The target was an HU domain-containing protein from Bacteroidales.

Target sequence: MAVEIRLEQSKFKDKKGAGKWYARTVSTGVVTTEELADSIQENTSFSRGDVRGLVIALVDEISYRLREGETVALEGLGRFHLTVESEPVDNPEDFDIKTHVKNVKCRFVPTSTRNARTGKKNQNLAYGARVEWAEPEYEDEDDD

Starting minibinder: DFDPSKYTPNSPEFQQLAKELQEILLKKQKEHPDPNFWFQEKFFTEEEKEPLVKFTAILLALAQ

Modelled complex:
């Protein structure tokens, strides 16, 4: 599983980097509050009274799901997802993941945000997560 | 006497806890967006860990 990306062209013509192409992450799925809690409970022989272990379990499970390319959506709190910082290119054919992807960042969006789209999984590494191209999506033309 | 089974998503106490945690996470995001750094237990102060512990306990109670 991997953080999936596709290229997006800058829309602002009068900015530095106008018309250039940059990487944008494509969520491969959404993990909800109940799914995350089930995973924590299933993946650990976790005692309900172990208060300190609860923090570790939450942080580790969120991190694991993000590295799998998923959005973690926690009811009432918000969503976590990874983004990439990339060098822009003049032509999309010039974009190379190893050269142009500079950073993987975590973004937290507080509650009342739209859900991410379900996606497919491919792999290469940053933050212990792989970064790969998302498959083309011709049927999502009205997603805008 | 914290009892996570008494909380529901609609309860004011859960909503207040969630708001407190949102503020902590937004602050951490501003300071360090690097997931290798701020997704570590030691990145949070002892004061910040209390709402994380409570939130996690409530998540596990909801899964039952």
């Amino acid at each position: 599983m991997a953080v999936e990306i596709r290229l997006e062209q800058s829309k602002f013509k009068d900015k530095k980097g106008a018309g250039k192409w940059y990487a944008r992450t494509v969520s491969t799925g959404v993990v909800t509050t109940e799914e995350l809690a089930d995973s924590i409970q299933e993946n650990t022989s976790f005692s309900r009274g172990d208060v300190r272990g609860l923090v570790i379990a939450l942080v580790d499970e969120i991190s694991y799901r993000l590295r799998e390319g998923e959005t973690v959506a926690l009811e009432g709190l918000g969503r976590f997802h990874l983004t990439v910082e990339s060098e822009p290119v003049d032509n999309p054919e010039d974009f190379d993941i190893k050269t142009h992807v500079k950073n993987v960042k975590c973004r937290f969006v507080p509650t009342s945000t739209r859900n991410a789209r379900t996606g497919k999984k491919n792999q290469n590494l940053a933050y212990g997560a792989r970064v790969e191209w998302a498959e083309p999506e011709y049927e999502d033309e009205d997603d805008d | 006497d914290f009892d996570p089974s008494k909380y529901t998503p609609n309860s004011p106490e859960f909503q207040q806890l969630a708001k407190e945690l949102q503020e902590i996470l937004l602050k951490k995001q501003k300071e360090h967006p690097d997931p290798n750094f701020w997704f570590q237990e030691k990145f949070f102060t002892e004061e910040e860990k209390e709402p994380l512990v409570k939130f996690t306990a409530i998540l596990l109670a909801l899964a039952q």

All structures and binding effects described here were computed by a prediction model, not measured in a laboratory.

The first mutant of the binder had tryptophan in place of Leu21 and lysine in place of Gln29. Leu21 had touched target Leu77, while Gln29 had met target Arg107 and hydrogen-bonded to the backbone of Phe108. Predicted binding was weaker, so the starting design remained the parent, the best design so far. No reliable pose emerged, but the large ring may have crowded the site, or target Arg107 may have repelled the lysine.

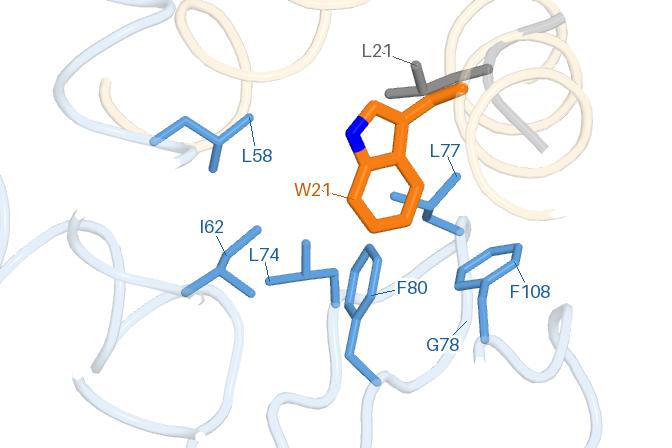
Tryptophan (orange) in place of Leu21 (gray), overlaid on the parent's pose, with target residues including Leu77 and Phe108 in blue. Throughout, dashed lines are the polar contacts of just the one model drawn; some don't hold up in repeat predictions, and the text doesn't count them.

Next came arginine in place of Gln22 and alanine in place of Val53. Gln22 had hydrogen-bonded to the target backbone at Gly76 and Leu77 and rested against Phe108 and Pro110; Val53 had touched target Val51. The pair weakened predicted binding and left the pose uncertain. Arginine was perhaps too long to reproduce glutamine's bonds.

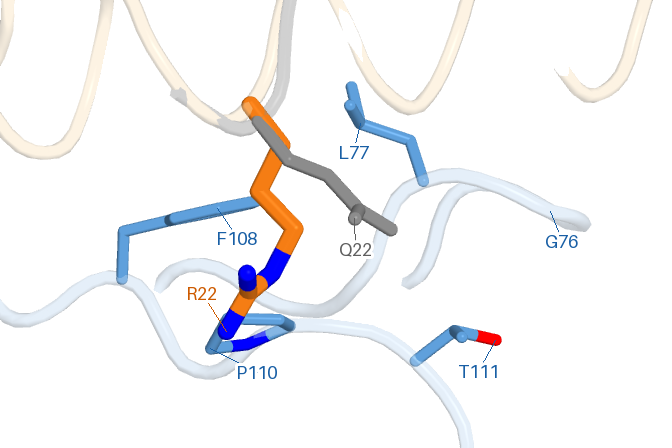
Arginine in place of Gln22, overlaid near target Gly76 and Leu77.

Arginine in place of Gln22 was then paired with glutamate in place of Pro35, a loop residue lying against target Cys106 and Tyr127. Predicted binding was again weaker. New contacts could not be assigned, though losing proline's rigidity may have loosened the loop.

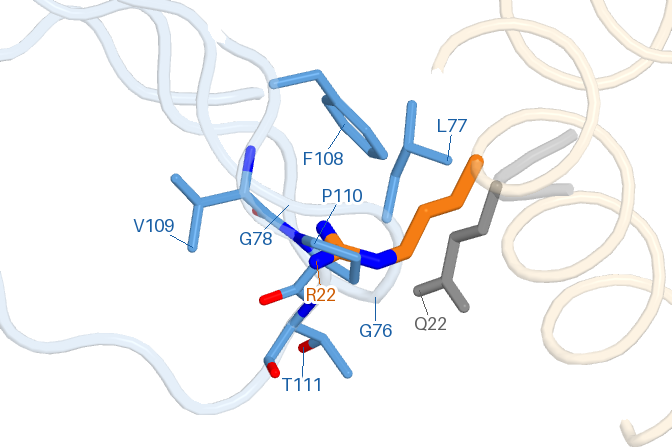
Arginine in place of Gln22, overlaid near target Phe108 and Pro110.

In the binder's second helix, tyrosine went in place of Val53, beside target Val51, and serine in place of Leu60, which had touched target Ile40 and Gln41. This mutant was predicted to bind more weakly, with no dependable pose. Small, polar serine probably could not supply leucine's hydrophobic contact, and tyrosine may have been too bulky.

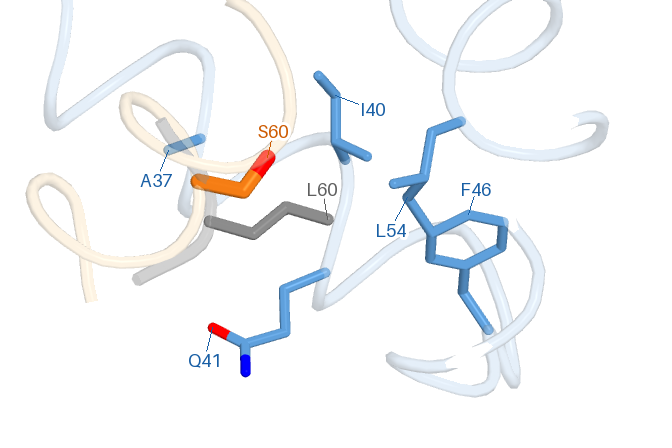
Serine in place of Leu60, overlaid near target Ile40 and Gln41.

Another mutant combined arginine in place of Gln22 with glycine in place of Pro33, which had touched target Lys105 and shared a backbone hydrogen bond with Cys106. Predicted binding weakened, and the placement was unclear. Glycine can still form backbone bonds, but its flexibility may have added to any cost of losing Gln22.

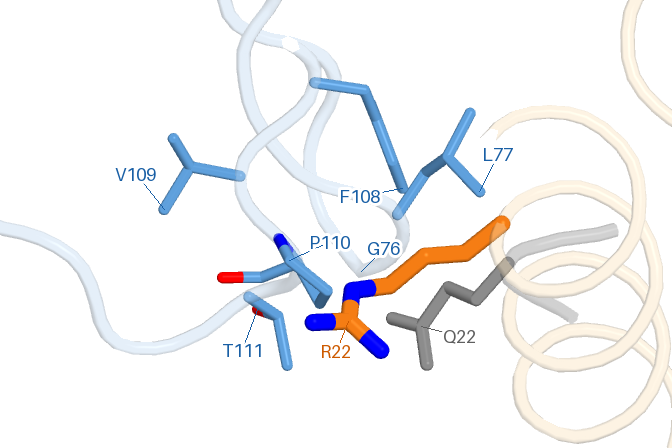
Arginine in place of Gln22, overlaid near target Leu77 and Phe108.

Leucine in place of Gln22 came with methionine in place of Val53, changing the neighbors of target Leu77 and Val51. The result was weaker predicted binding, without a trustworthy pose. Leucine is close to glutamine in size but lacks its hydrogen-bonding amide, a plausible cause, although methionine could also have contributed.

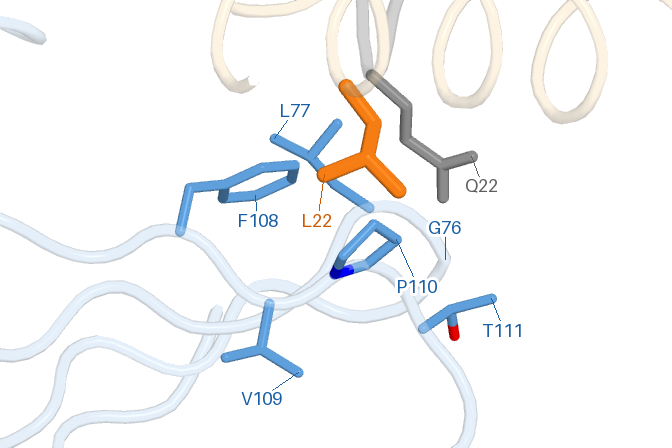
Leucine in place of Gln22, overlaid near target Gly76 and Leu77.

The next substitutions were alanine in place of Pro4, which had no consistent target contact, and glutamate in place of Leu26, which had leaned on target Phe108 and Pro110. Binding was predicted to be weaker. The geometry was unresolved, but a charge against those nonpolar rings seemed the likelier problem.

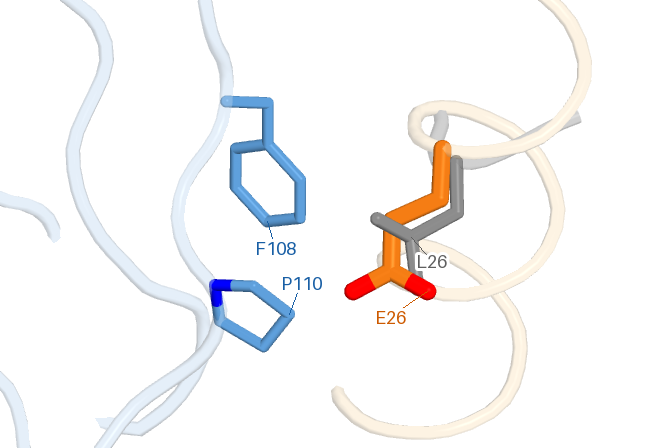
Glutamate in place of Leu26, overlaid near target Phe108 and Pro110.

Arginine in place of Gln22 returned alongside glutamate in place of Pro33, the neighbor of target Lys105. Predicted binding came out weaker, with no clear pose. Any attraction between glutamate and that lysine apparently did not make up for what was removed.

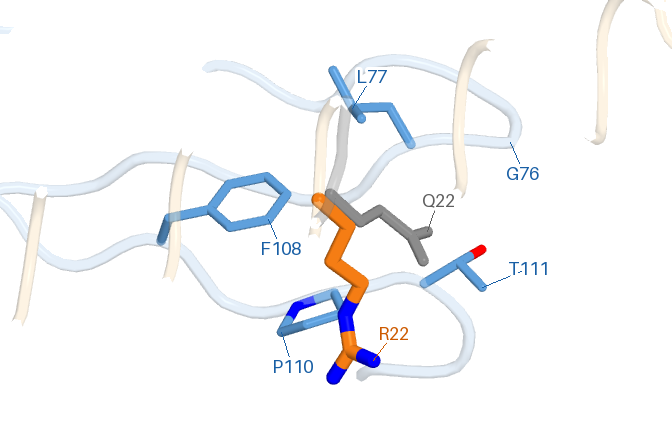
Arginine in place of Gln22, overlaid near target Leu77 and Pro110.

Tyrosine in place of Glu46 was tried with tryptophan in place of Lys49. Glu46 had no regular partner on the target, and Lys49 sat near the similarly charged target Arg52. Predicted binding was weaker despite the removal of that possible repulsion. The pose was uncertain, and the parent's contacts did not explain the result.

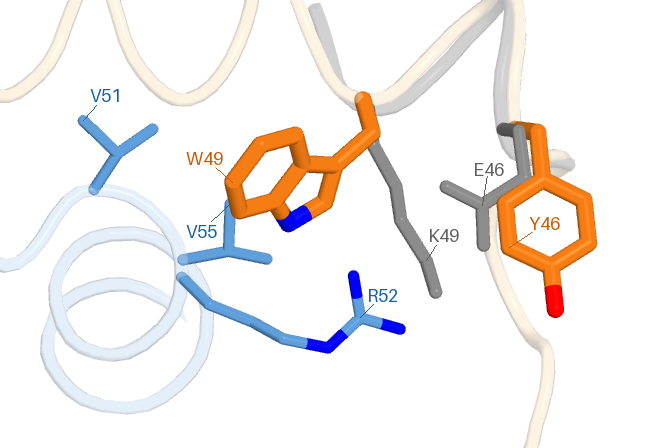
Tryptophan in place of Lys49 and tyrosine in place of Glu46, overlaid with target Val51, Arg52 and Val55.

Then came tyrosine in place of Phe55, which had rested on target Leu74 and Leu77, and glutamate in place of Gln64, which had grazed target Gln41. Predicted binding was essentially unchanged, and the parent was kept. Both new residues preserved those contacts, and tyrosine added a hydrogen bond to the backbone of target Glu75. Binder Phe14 and Ala18 reached target Glu75 and Gly76, respectively, while binder Pro35 left target Tyr127. The gains and losses may have canceled.

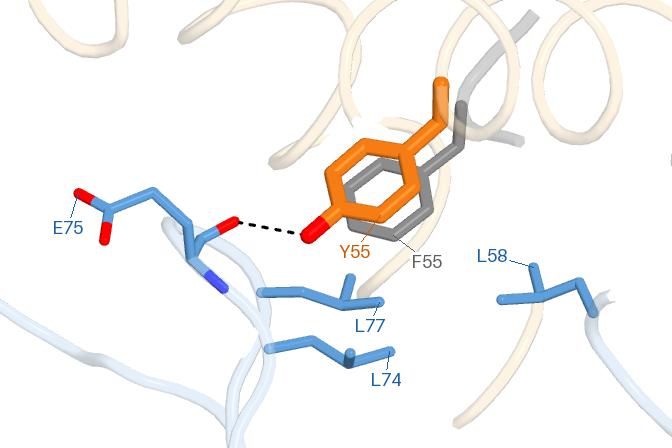
Tyrosine in place of Phe55, with target Leu74, Glu75 and Leu77.

Tyrosine in place of Gln22, the partner of target Gly76 and Leu77, accompanied proline in place of Leu59, which had touched target Thr33. Weaker predicted binding followed, with no settled pose. The ring may have fitted glutamine's site poorly, and proline may have distorted the second helix.

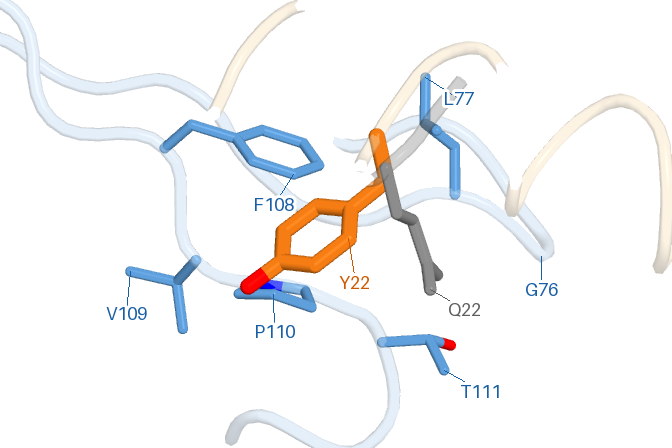
Tyrosine in place of Gln22, overlaid near target Leu77 and Phe108.

The next mutant had leucine in place of Phe39 and isoleucine in place of Leu59. From the binder's loop, Phe39 had contacted target Val59, Ile62, Ser63, Leu66 and Phe80; Leu59 had met target Thr33. Predicted binding was far stronger, and this mutant became the parent. Leu39 retained target Val59, Ile62 and Phe80, while Ile59 touched target Ala37 as well as Thr33. Binder Trp38 gained contact with target Phe108 and a hydrogen bond to the Cys106 backbone, although binder Pro35 lost target Tyr127. The smaller leucine may have let the loop settle better, but neither substitution was tested alone.

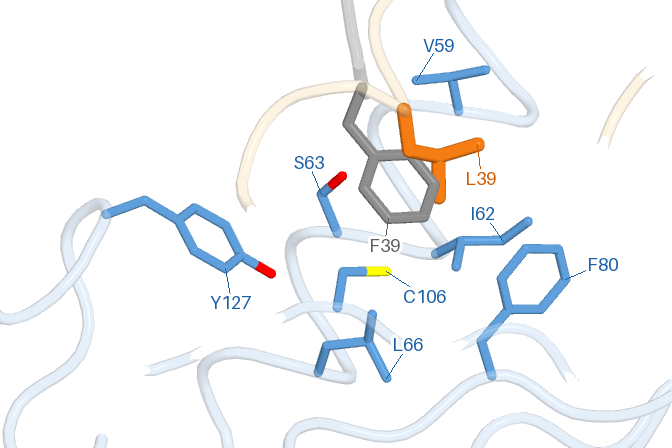
Leucine in place of Phe39, with target Val59, Ile62 and Phe80.

On this parent, alanine went in place of Leu26, beside target Phe108 and Pro110, and methionine in place of Trp38, the partner of target Cys106 and Phe108. Predicted binding became far weaker, and no pose was reliable. Both substitutions probably reduced the hydrophobic cover over target Phe108, and methionine also lacks tryptophan's hydrogen-bond donor.

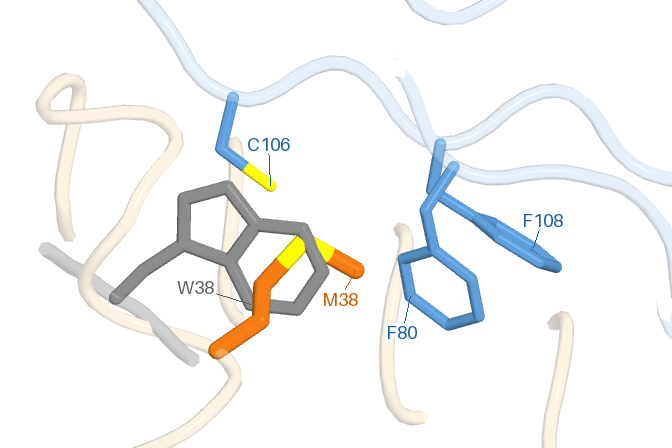
Methionine in place of Trp38, overlaid near target Phe80, Cys106 and Phe108.

Glutamate in place of Asn36 was combined with alanine in place of Val53. In this parent, Asn36 had hydrogen-bonded to the backbone of target Val104, and Val53 had touched target Val51. Predicted binding was stronger, and both substitutions passed into a new parent. Glu36 made no lasting contact, but Ala53 met target Val51 and Leu54, and binder Thr56 gained a hydrogen bond to the backbone of that leucine. Alanine may have let the helix sit closer, though its effect was not isolated. This suggested that arginine had been the liability when Ala53 and Arg22 appeared together.

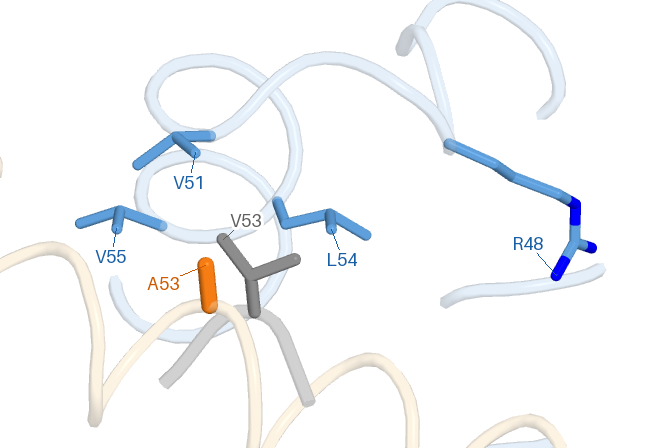
Alanine in place of Val53, with target Val51 and Leu54.

Leucine in place of Phe37 came with glutamate in place of Leu60. Phe37 had lain against target Ser63 and Cys106, and Leu60 against target Ala37, Ile40, Gln41 and Phe46. The prediction was for much weaker binding, with no dependable placement. A charge probably suited that largely nonpolar patch poorly, and losing the aromatic ring may also have mattered.

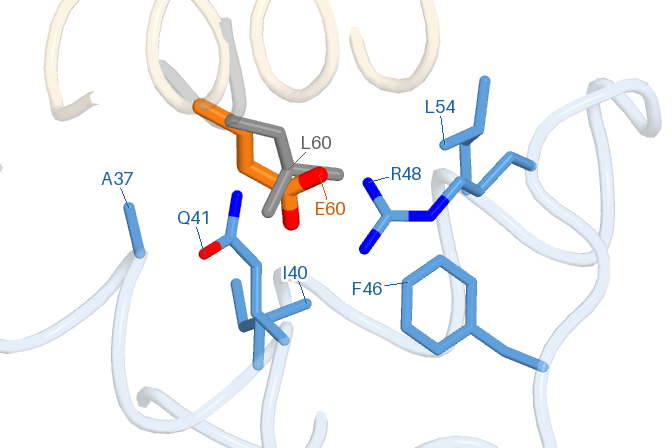
Glutamate in place of Leu60, overlaid near target Ile40, Gln41 and Phe46.

Arginine in place of Gln22 was next joined by aspartate in place of Glu46. Gln22 now hydrogen-bonded to the target backbone at Leu77 and Thr111, while Glu46 still lacked a steady partner. Predicted binding was far weaker. The pose was unresolved, but disruption of glutamine's bonds seemed the likelier cause.

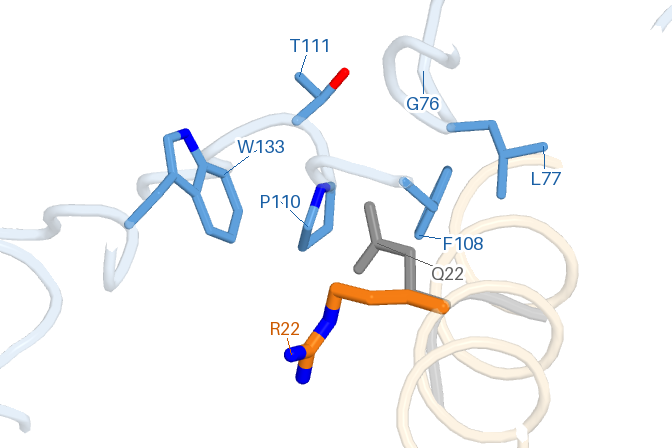
Arginine in place of Gln22, overlaid near target Leu77 and Thr111.

Arginine in place of Gln22 was also paired with methionine in place of Trp38, changing two residues that had touched target Phe108 and bonded to the target backbone. This made predicted binding much weaker and gave no clear pose, possibly because two anchors were lost together.

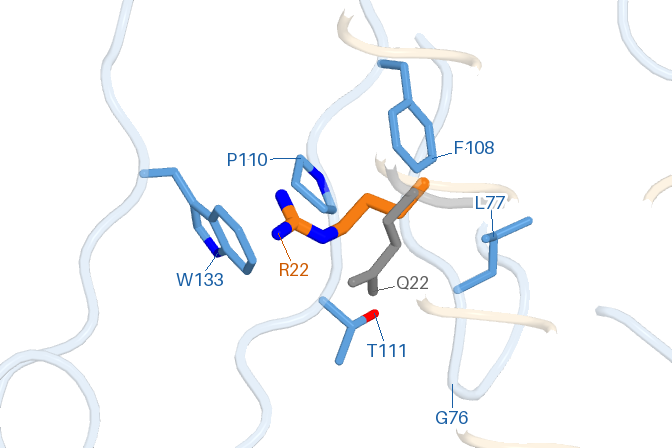
Arginine in place of Gln22, overlaid near target Phe108, Pro110 and Thr111.

The best design overall carried Glu36, Leu39, Ala53 and Ile59. Its interface was modeled with confidence, and its predicted binding was far stronger than the starting design's.

Final sequence: DFDPSKYTPNSPEFQQLAKELQEILLKKQKEHPDPEFWLQEKFFTEEEKEPLAKFTAIILALAQ

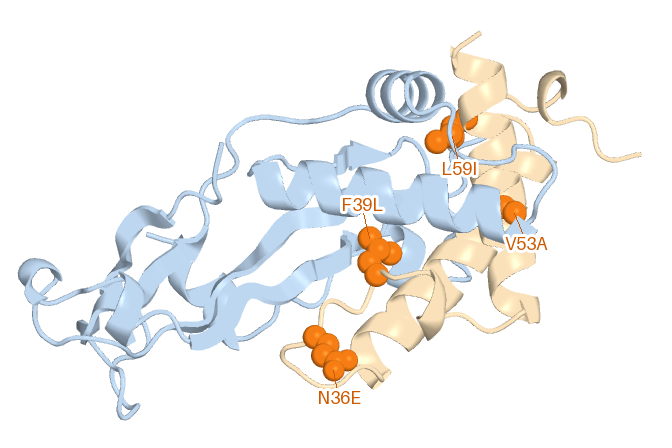
The final complex, with the target pale blue, the binder pale orange and the substituted side chains as orange spheres.

The predictions favored hydrophobic contact reinforced by hydrogen bonds to the target backbone. In the binder's first helix, that meant leucines at 21, 25 and 26 over target Leu77, Phe80, Phe108 and Pro110, with glutamines at 22 and 29 supplying the bonds. The binder's loop fared best with aromatic Phe37 and Trp38 beside the smaller Leu39, while acidic Asp34 and Glu41 formed salt bridges with target Lys105 and Arg52. In its second helix, the favored set was small Ala53, an aromatic ring at 55, hydrogen-bonding Thr56, and nonpolar Ile59 and Leu60. Because substitutions came in pairs, individual effects remained inferences, but the predictions argued against replacing binder Gln22 or Trp38, putting small or charged residues at 26 or 60, and introducing proline at 59.